# Fitting a nanobody to a Rothia regulator, side chain by side chain

The target is an Lrp/AsnC family transcriptional regulator from Rothia, or possibly one domain of it. The nanobody's site spans a helix and neighbouring strands, mixing hydrophobic and polar side chains.

Target sequence: MPHLTSAENQLLTALRKNARATVSSLATQLGVTRATITHMMSRLESRGIILGYTVRVSDEEINKSMRAVAMLEVDNHATRYAVQQLRLMPEVEEIHTTNGVWDLVAHIRCSSLSDFDAVLQKIAAVKGISNSQTSILLTQVGP

Starting nanobody: EVQLVESGGGLVQAGGSLRLSCVASGINLKNDLLAWYRQPPGNERDWVATILLDEKEYADSVKGRFTVSRDNAKNTLYLQMNSLEPEDTATYYCWDATRLIWGQGTLVTVSS

Modelled complex:
Amino acid sequence: MPHLTSAENQLLTALRKNARATVSSLATQLGVTRATITHMMSRLESRGIILGYTVRVSDEEINKSMRAVAMLEVDNHATRYAVQQLRLMPEVEEIHTTNGVWDLVAHIRCSSLSDFDAVLQKIAAVKGISNSQTSILLTQVGP
Amino acid sequence: EVQLVESGGGLVQAGGSLRLSCVASGINLKNDLLAWYRQPPGNERDWVATILLDEKEYADSVKGRFTVSRDNAKNTLYLQMNSLEPEDTATYYCWDATRLIWGQGTLVTVSS
Repeated sequence: MPHLTSAENQLLTALRKNARATVSSLATQLGVTRATITHMMSRLESRGIILGYTVRVSDEEINKSMRAVAMLEVDNHATRYAVQQLRLMPEVEEIHTTNGVWDLVAHIRCSSLSDFDAVLQKIAAVKGISNSQTSILLTQVGP
Repeated sequence: EVQLVESGGGLVQAGGSLRLSCVASGINLKNDLLAWYRQPPGNERDWVATILLDEKEYADSVKGRFTVSRDNAKNTLYLQMNSLEPEDTATYYCWDATRLIWGQGTLVTVSS
């Protein structure tokens, strides 16, 4: 994996805080030219370091959805296959390997109880997944 | 060691009622996502009802006739089935979606 320069890291940090920051403001903030900012952004995008831009929207403002975290135990040598199958499921937003008893952590988002149950049925059908505990994120109690 | 055991199935005439129970051992059902499924003879398993806390959802084919509930003190999931029809004939399964555990099923036969 190629190393990011200090300037590239600073640019990414600034964009994480404000993805709508102007090229001019980024140039001032980082102490470089606007041309340098434009070049850096283009290269980070073309190299697949910047994967895209998105918005965060309140679930209560747009639609309600259910979120959950599934802890999965996977048989030896089955992790790659399990991850491939999980990535085919649009309800699975993120997958991480983890340490301890569990092997994978999957973040799930669904719009109804029946949709949620259906995705857990699909997960149960994946060969090599031997155990699971899914925690549904109920009431948000902090920001 | 962890088990879901369904009971309450049997033969009933159309228009009758049954209550199915699913008792869990080795785990606590409190706050789990739980569901009932049924498998008619020669067919695939069909979703019937799901419960999470006080939220309940039902398949269109059973809405108004079936009620899912949970008794945390008895660690038991229930399915109250009213106005039974011959099309409700199936093996009924308890499903703990949180833990990916199936029960062994209980047969319900509805005669005309």

All structures and binding effects here are computed and would need confirming by experiment. Residues are numbered sequentially along each chain, not by an antibody scheme. Each trial alters the working design, the best nanobody so far.

## 1. E55→L

True or false: E55→L changes binding very little? True, by prediction. In the nanobody's CDR2 loop, glutamate and leucine alike only graze target L113, so a greasier side chain seems to have little to gain. E55 stays.

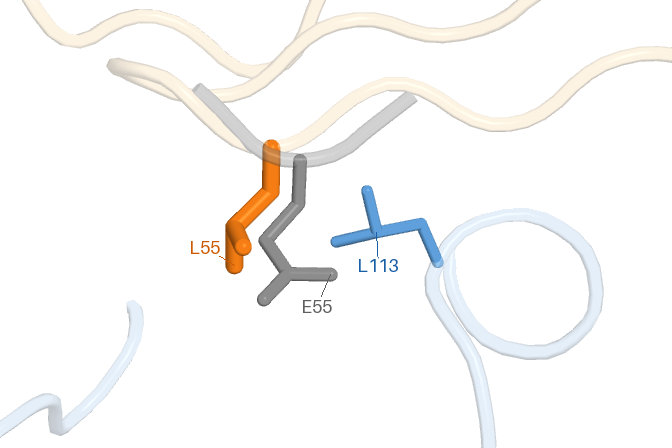
E55→L beside target L113, with the old side chain gray, the new one orange and the target blue. Throughout, dashed lines are the polar contacts of just the one model drawn; a bond that most other predictions lack is treated as absent in the text.

## 2. E57→L and W95→Y

Suppose E57→L and W95→Y are introduced: what happens to binding? It probably weakens. E57 in CDR2 hydrogen-bonds to the backbone of target L113 and S114 and to the S114 side chain. W95 in CDR3 hydrogen-bonds to target D117 and rests against Q121.

The variant cannot be placed reliably on the target. Leucine lacks glutamate's hydrogen-bonding groups, but either change could be responsible, and both are dropped.

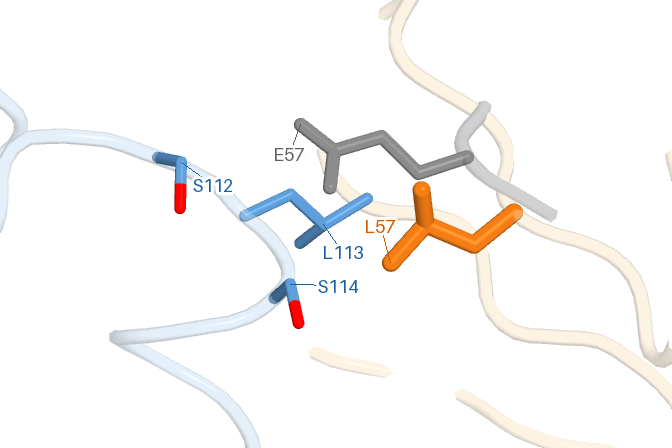
E57→L with target S112, L113 and S114.

## 3. A97→S

Is there any binding benefit from A97→S? Neither benefit nor harm is predicted. Serine keeps this CDR3 position's contact with target L120 and adds a hydrogen bond to D117. That bond may only repay the cost of taking a hydroxyl out of water. A97 stays.

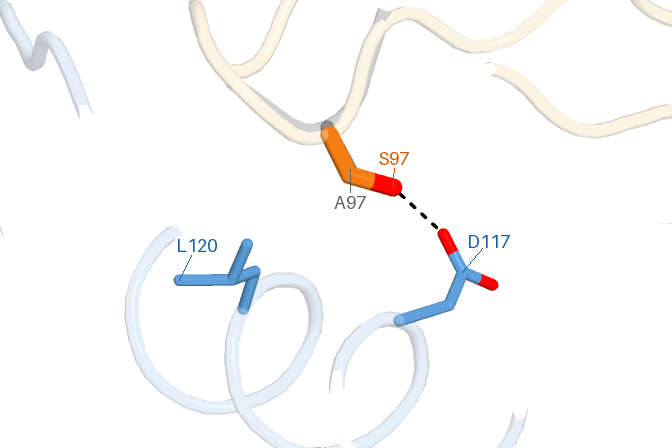
A97→S with target D117 and L120.

## 4. L33→I and E55→Q

Are L33→I and E55→Q together neutral for binding? Yes, they are computed to be. In CDR1, L33 touches target F116 and I136, while isoleucine keeps only I136. Q55 remains peripheral, brushing target M66 as well as L113. Neither change is kept.

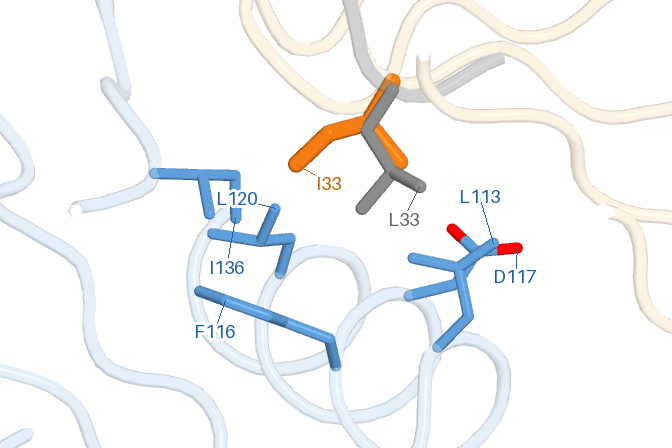
L33→I with target L113, F116, D117, L120 and I136.

## 5. A97→Y

What would you predict for complex formation after A97→Y? It is predicted to be disfavoured. Alanine sits against target L120, and the tyrosine variant has no dependable bound structure. Since serine is tolerated, the ring may simply be too large. Alanine remains.

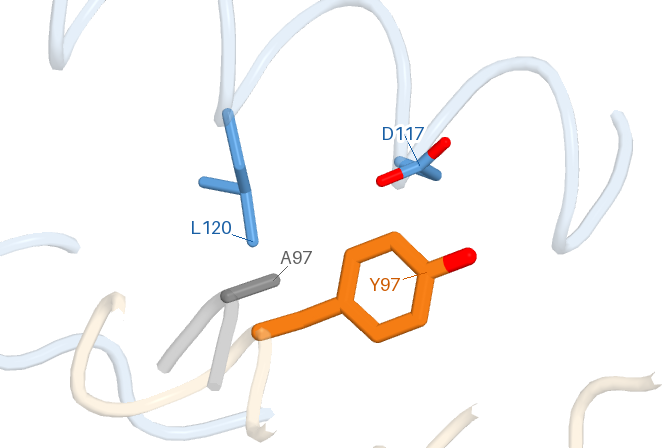
A97→Y with target D117 and L120.

## 6. L33→S and A97→V

Is binding lower or higher after L33→S and A97→V? Lower, by prediction, and the placement is uncertain. Serine may give up leucine's hydrophobic contacts with target F116 and I136, while branched valine may crowd L120. Their effects cannot be separated, and both are discarded.

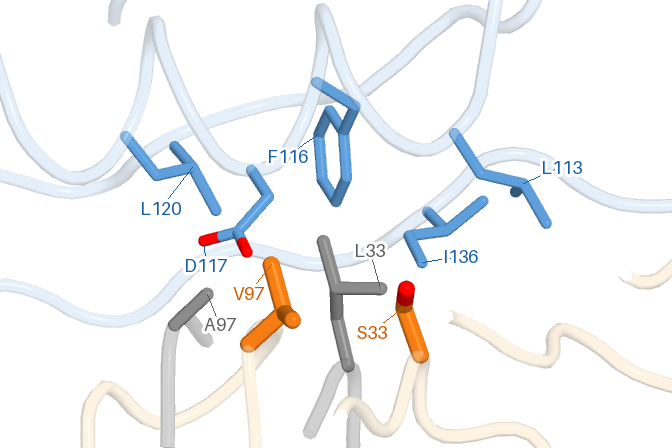
L33→S and A97→V with target L113, F116, D117, L120 and I136.

## 7. T98→L

True or false: T98→L makes little difference to binding? False; predicted binding improves. T98 in CDR3 lies against target T134, and their backbones share a hydrogen bond. Leucine lacks that bond in this model, but still touches T134 and also reaches I136.

Elsewhere, nanobody L33 meets target L113 and A97 meets D117, while framework Y37 eases off target Q121. Covering more hydrophobic strand surface plausibly explains the gain. L98 joins the working design.

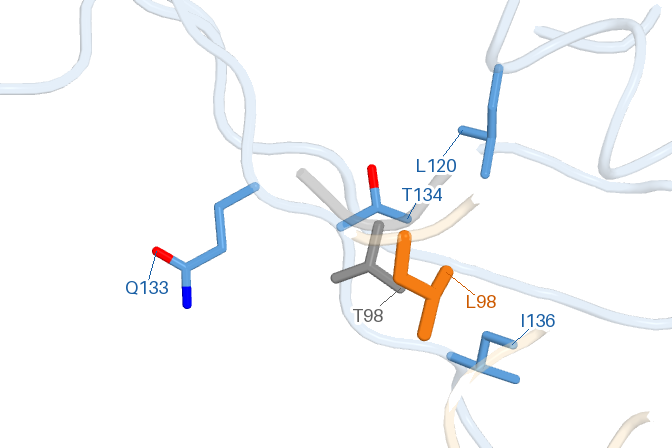
T98→L with target L120, Q133, T134 and I136.

## 8. E57→S

Suppose the nanobody takes E57→S: how does binding respond? It is expected to weaken, and no trustworthy complex emerges. Glutamate touches target S112 and hydrogen-bonds to L113 and S114 at the start of the helix, where a negative charge is generally welcome. Serine is neutral and probably too short to substitute. E57 stays.

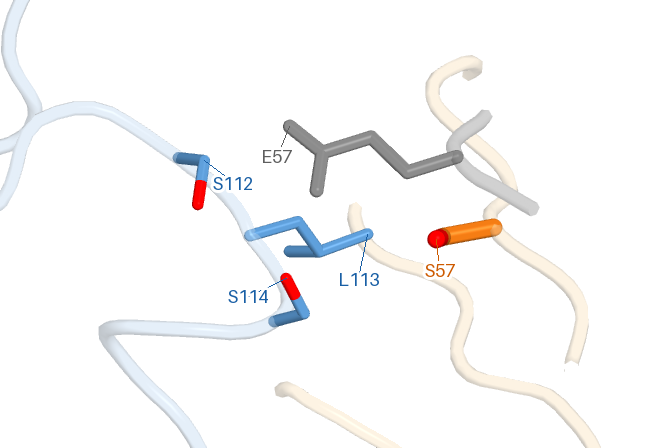
E57→S with target S112, L113 and S114.

## 9. L52→P

Does L52→P bring any binding benefit? None; it is a large predicted liability. L52 in CDR2 bridges target L113 and I136, whereas the proline variant's position is unresolved. Proline has less reach and may also distort the backbone. The change is dropped.

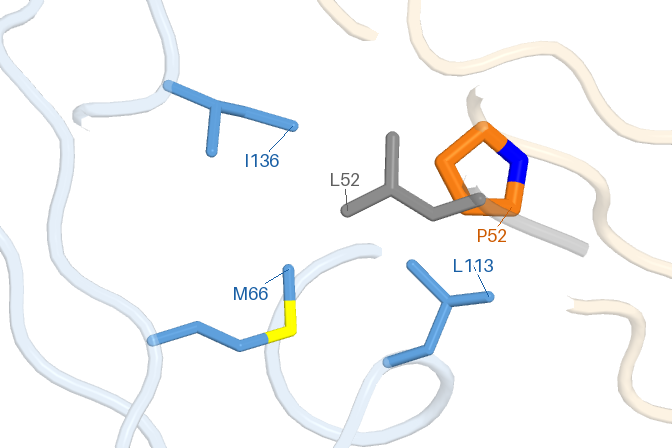
L52→P with target M66, L113 and I136.

## 10. L100→F

Is L100→F neutral for binding? No, it is modelled as beneficial. In the working design, this CDR3 leucine touches only target A124. Phenylalanine adds L72, L120, I123, N131 and S132, suggesting that its ring fills a largely hydrophobic hollow between helix and strands.

Nanobody Y37, E55 and A97 also gain contact, while L33, L53 and E57 lose some. F100 is carried forward.

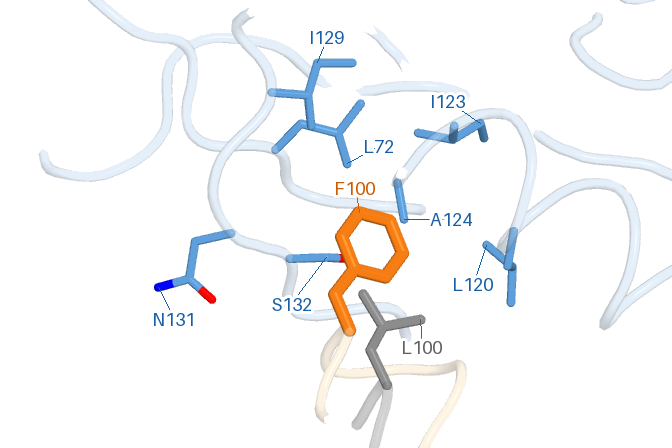
L100→F with target L72, L120, I123, A124, I129, N131 and S132.

## 11. L52→I

How should L52→I affect complex formation? The prediction is unfavourable. Both isomers touch target L113 and I136, while nanobody L53 regains target L138 and E55 loses L113. These contacts do not explain the decline. Leucine stays.

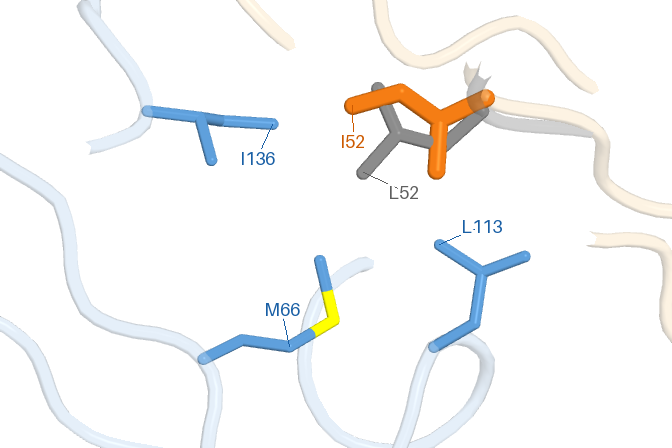
L52→I with target M66, L113 and I136.

## 12. L98→Q

Is binding lower or higher after L98→Q? It is computed to be far lower. L98 lies against target T134 and I136, and its backbone now hydrogen-bonds to S132 and T134. The glutamine variant gives no reliable arrangement to inspect, but a polar amide probably suits the surface around I136 poorly. L98 remains.

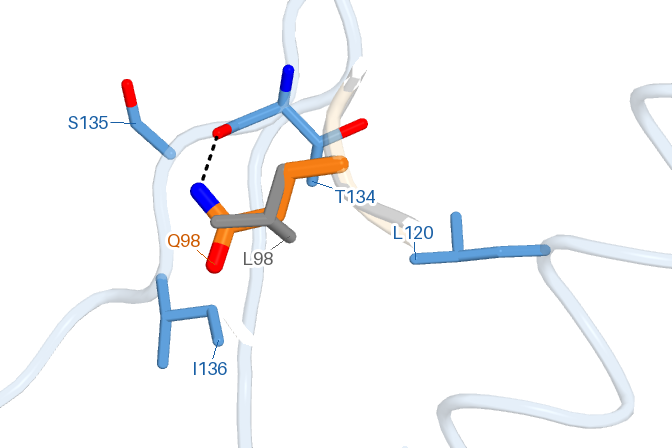
L98→Q with target L120, T134, S135 and I136.

## 13. F100→Y

True or false: F100→Y hardly alters binding? False; predicted binding deteriorates sharply. Tyrosine hydrogen-bonds to target S132 and the L120 backbone, but loses L72, I123 and N131. Among other shifts, nanobody L98 loses its backbone bond to target T134.

The hydroxyl seems to keep the ring from settling into the hollow, at a cost the new bonds cannot repay. F100 stays.

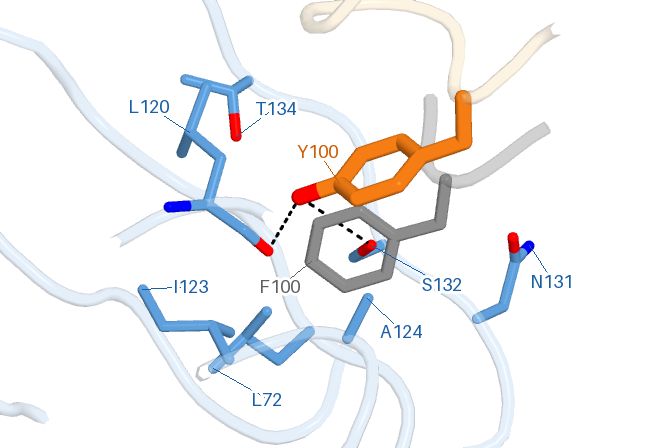
F100→Y with target L72, L120, I123, A124, N131, S132 and T134.

## 14. T50→R and L52→F

Suppose T50→R and L52→F arrive together: what happens to binding? It is predicted to improve greatly. In CDR2, T50 touches only target L113; arginine also reaches S114 and forms a salt bridge with D117. F52 keeps leucine's contacts with target L113 and I136 and adds L138.

Nanobody L53 also meets target L138, and R99 hydrogen-bonds to target Q133, while L33, Y37 and W47 give up some contact. Charge pairing and wider hydrophobic coverage could both contribute, so neither change gets sole credit. Both enter the working design.

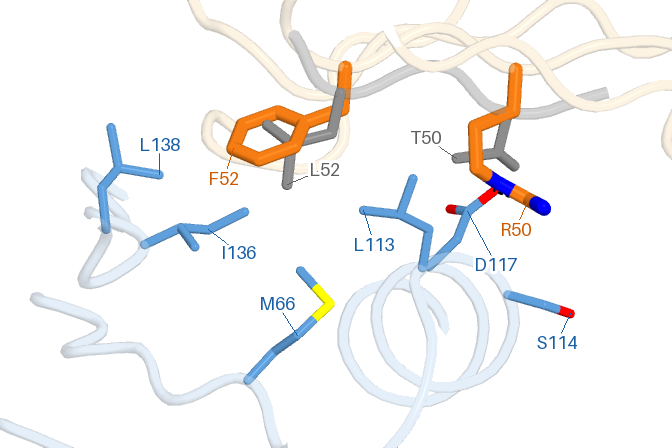
T50→R and L52→F with target M66, L113, S114, D117, I136 and L138.

## 15. F52→I

Is any binding benefit expected from F52→I? None; it is a severe liability in the model. Isoleucine retains target L113 and I136, but both it and nanobody L53 lose target L138. Added contacts from nanobody L33 and L98 do not compensate.

The ring's reach appears to matter. However, isoleucine also trails leucine here, so this does not reveal phenylalanine's share of the previous gain. F52 stays.

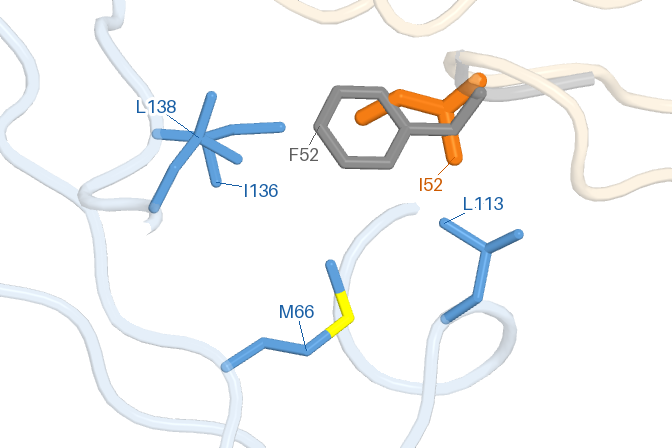
F52→I with target M66, L113, I136 and L138.

## What this target wants

The best design carries T50→R, L52→F, T98→L and L100→F. It is predicted to bind far better than the starting nanobody, with a confidently modelled interface.

Final nanobody: EVQLVESGGGLVQAGGSLRLSCVASGINLKNDLLAWYRQPPGNERDWVARIFLDEKEYADSVKGRFTVSRDNAKNTLYLQMNSLEPEDTATYYCWDALRFIWGQGTLVTVSS

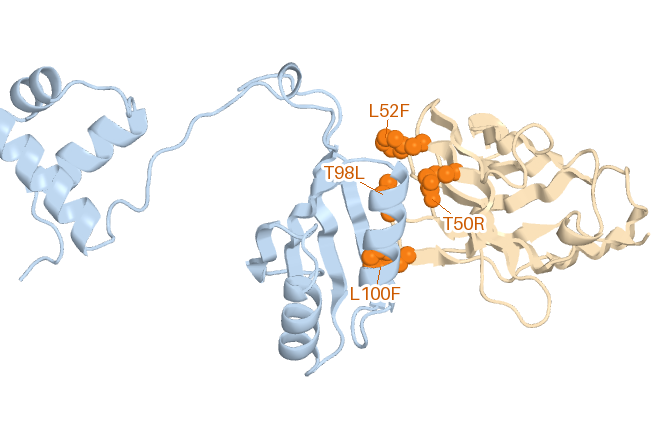
The final complex, with the target pale blue, the nanobody pale orange and the changed side chains as orange spheres.

The predictions favour well-fitted hydrophobic side chains: phenylalanine at nanobody position 100 between helix and strands, leucine at 98 against target T134 and I136, and phenylalanine at 52 across target L113, I136 and L138.

They also favour polar partners for the helix. Nanobody Y37 and W95 hydrogen-bond to target D117, and R50, introduced only alongside F52, pairs with its charge. Glutamate is preferred at 57 where tested, though its hydrogen bonds are absent from the final model. Position 97 seems best kept small, while 55 tolerates the replacements tried.

The predictions argue against proline or isoleucine at 52, a bulky ring at 97, glutamine at 98 and tyrosine at 100. On this surface, an extra hydrogen bond appears to be a poor trade for a snug hydrophobic fit.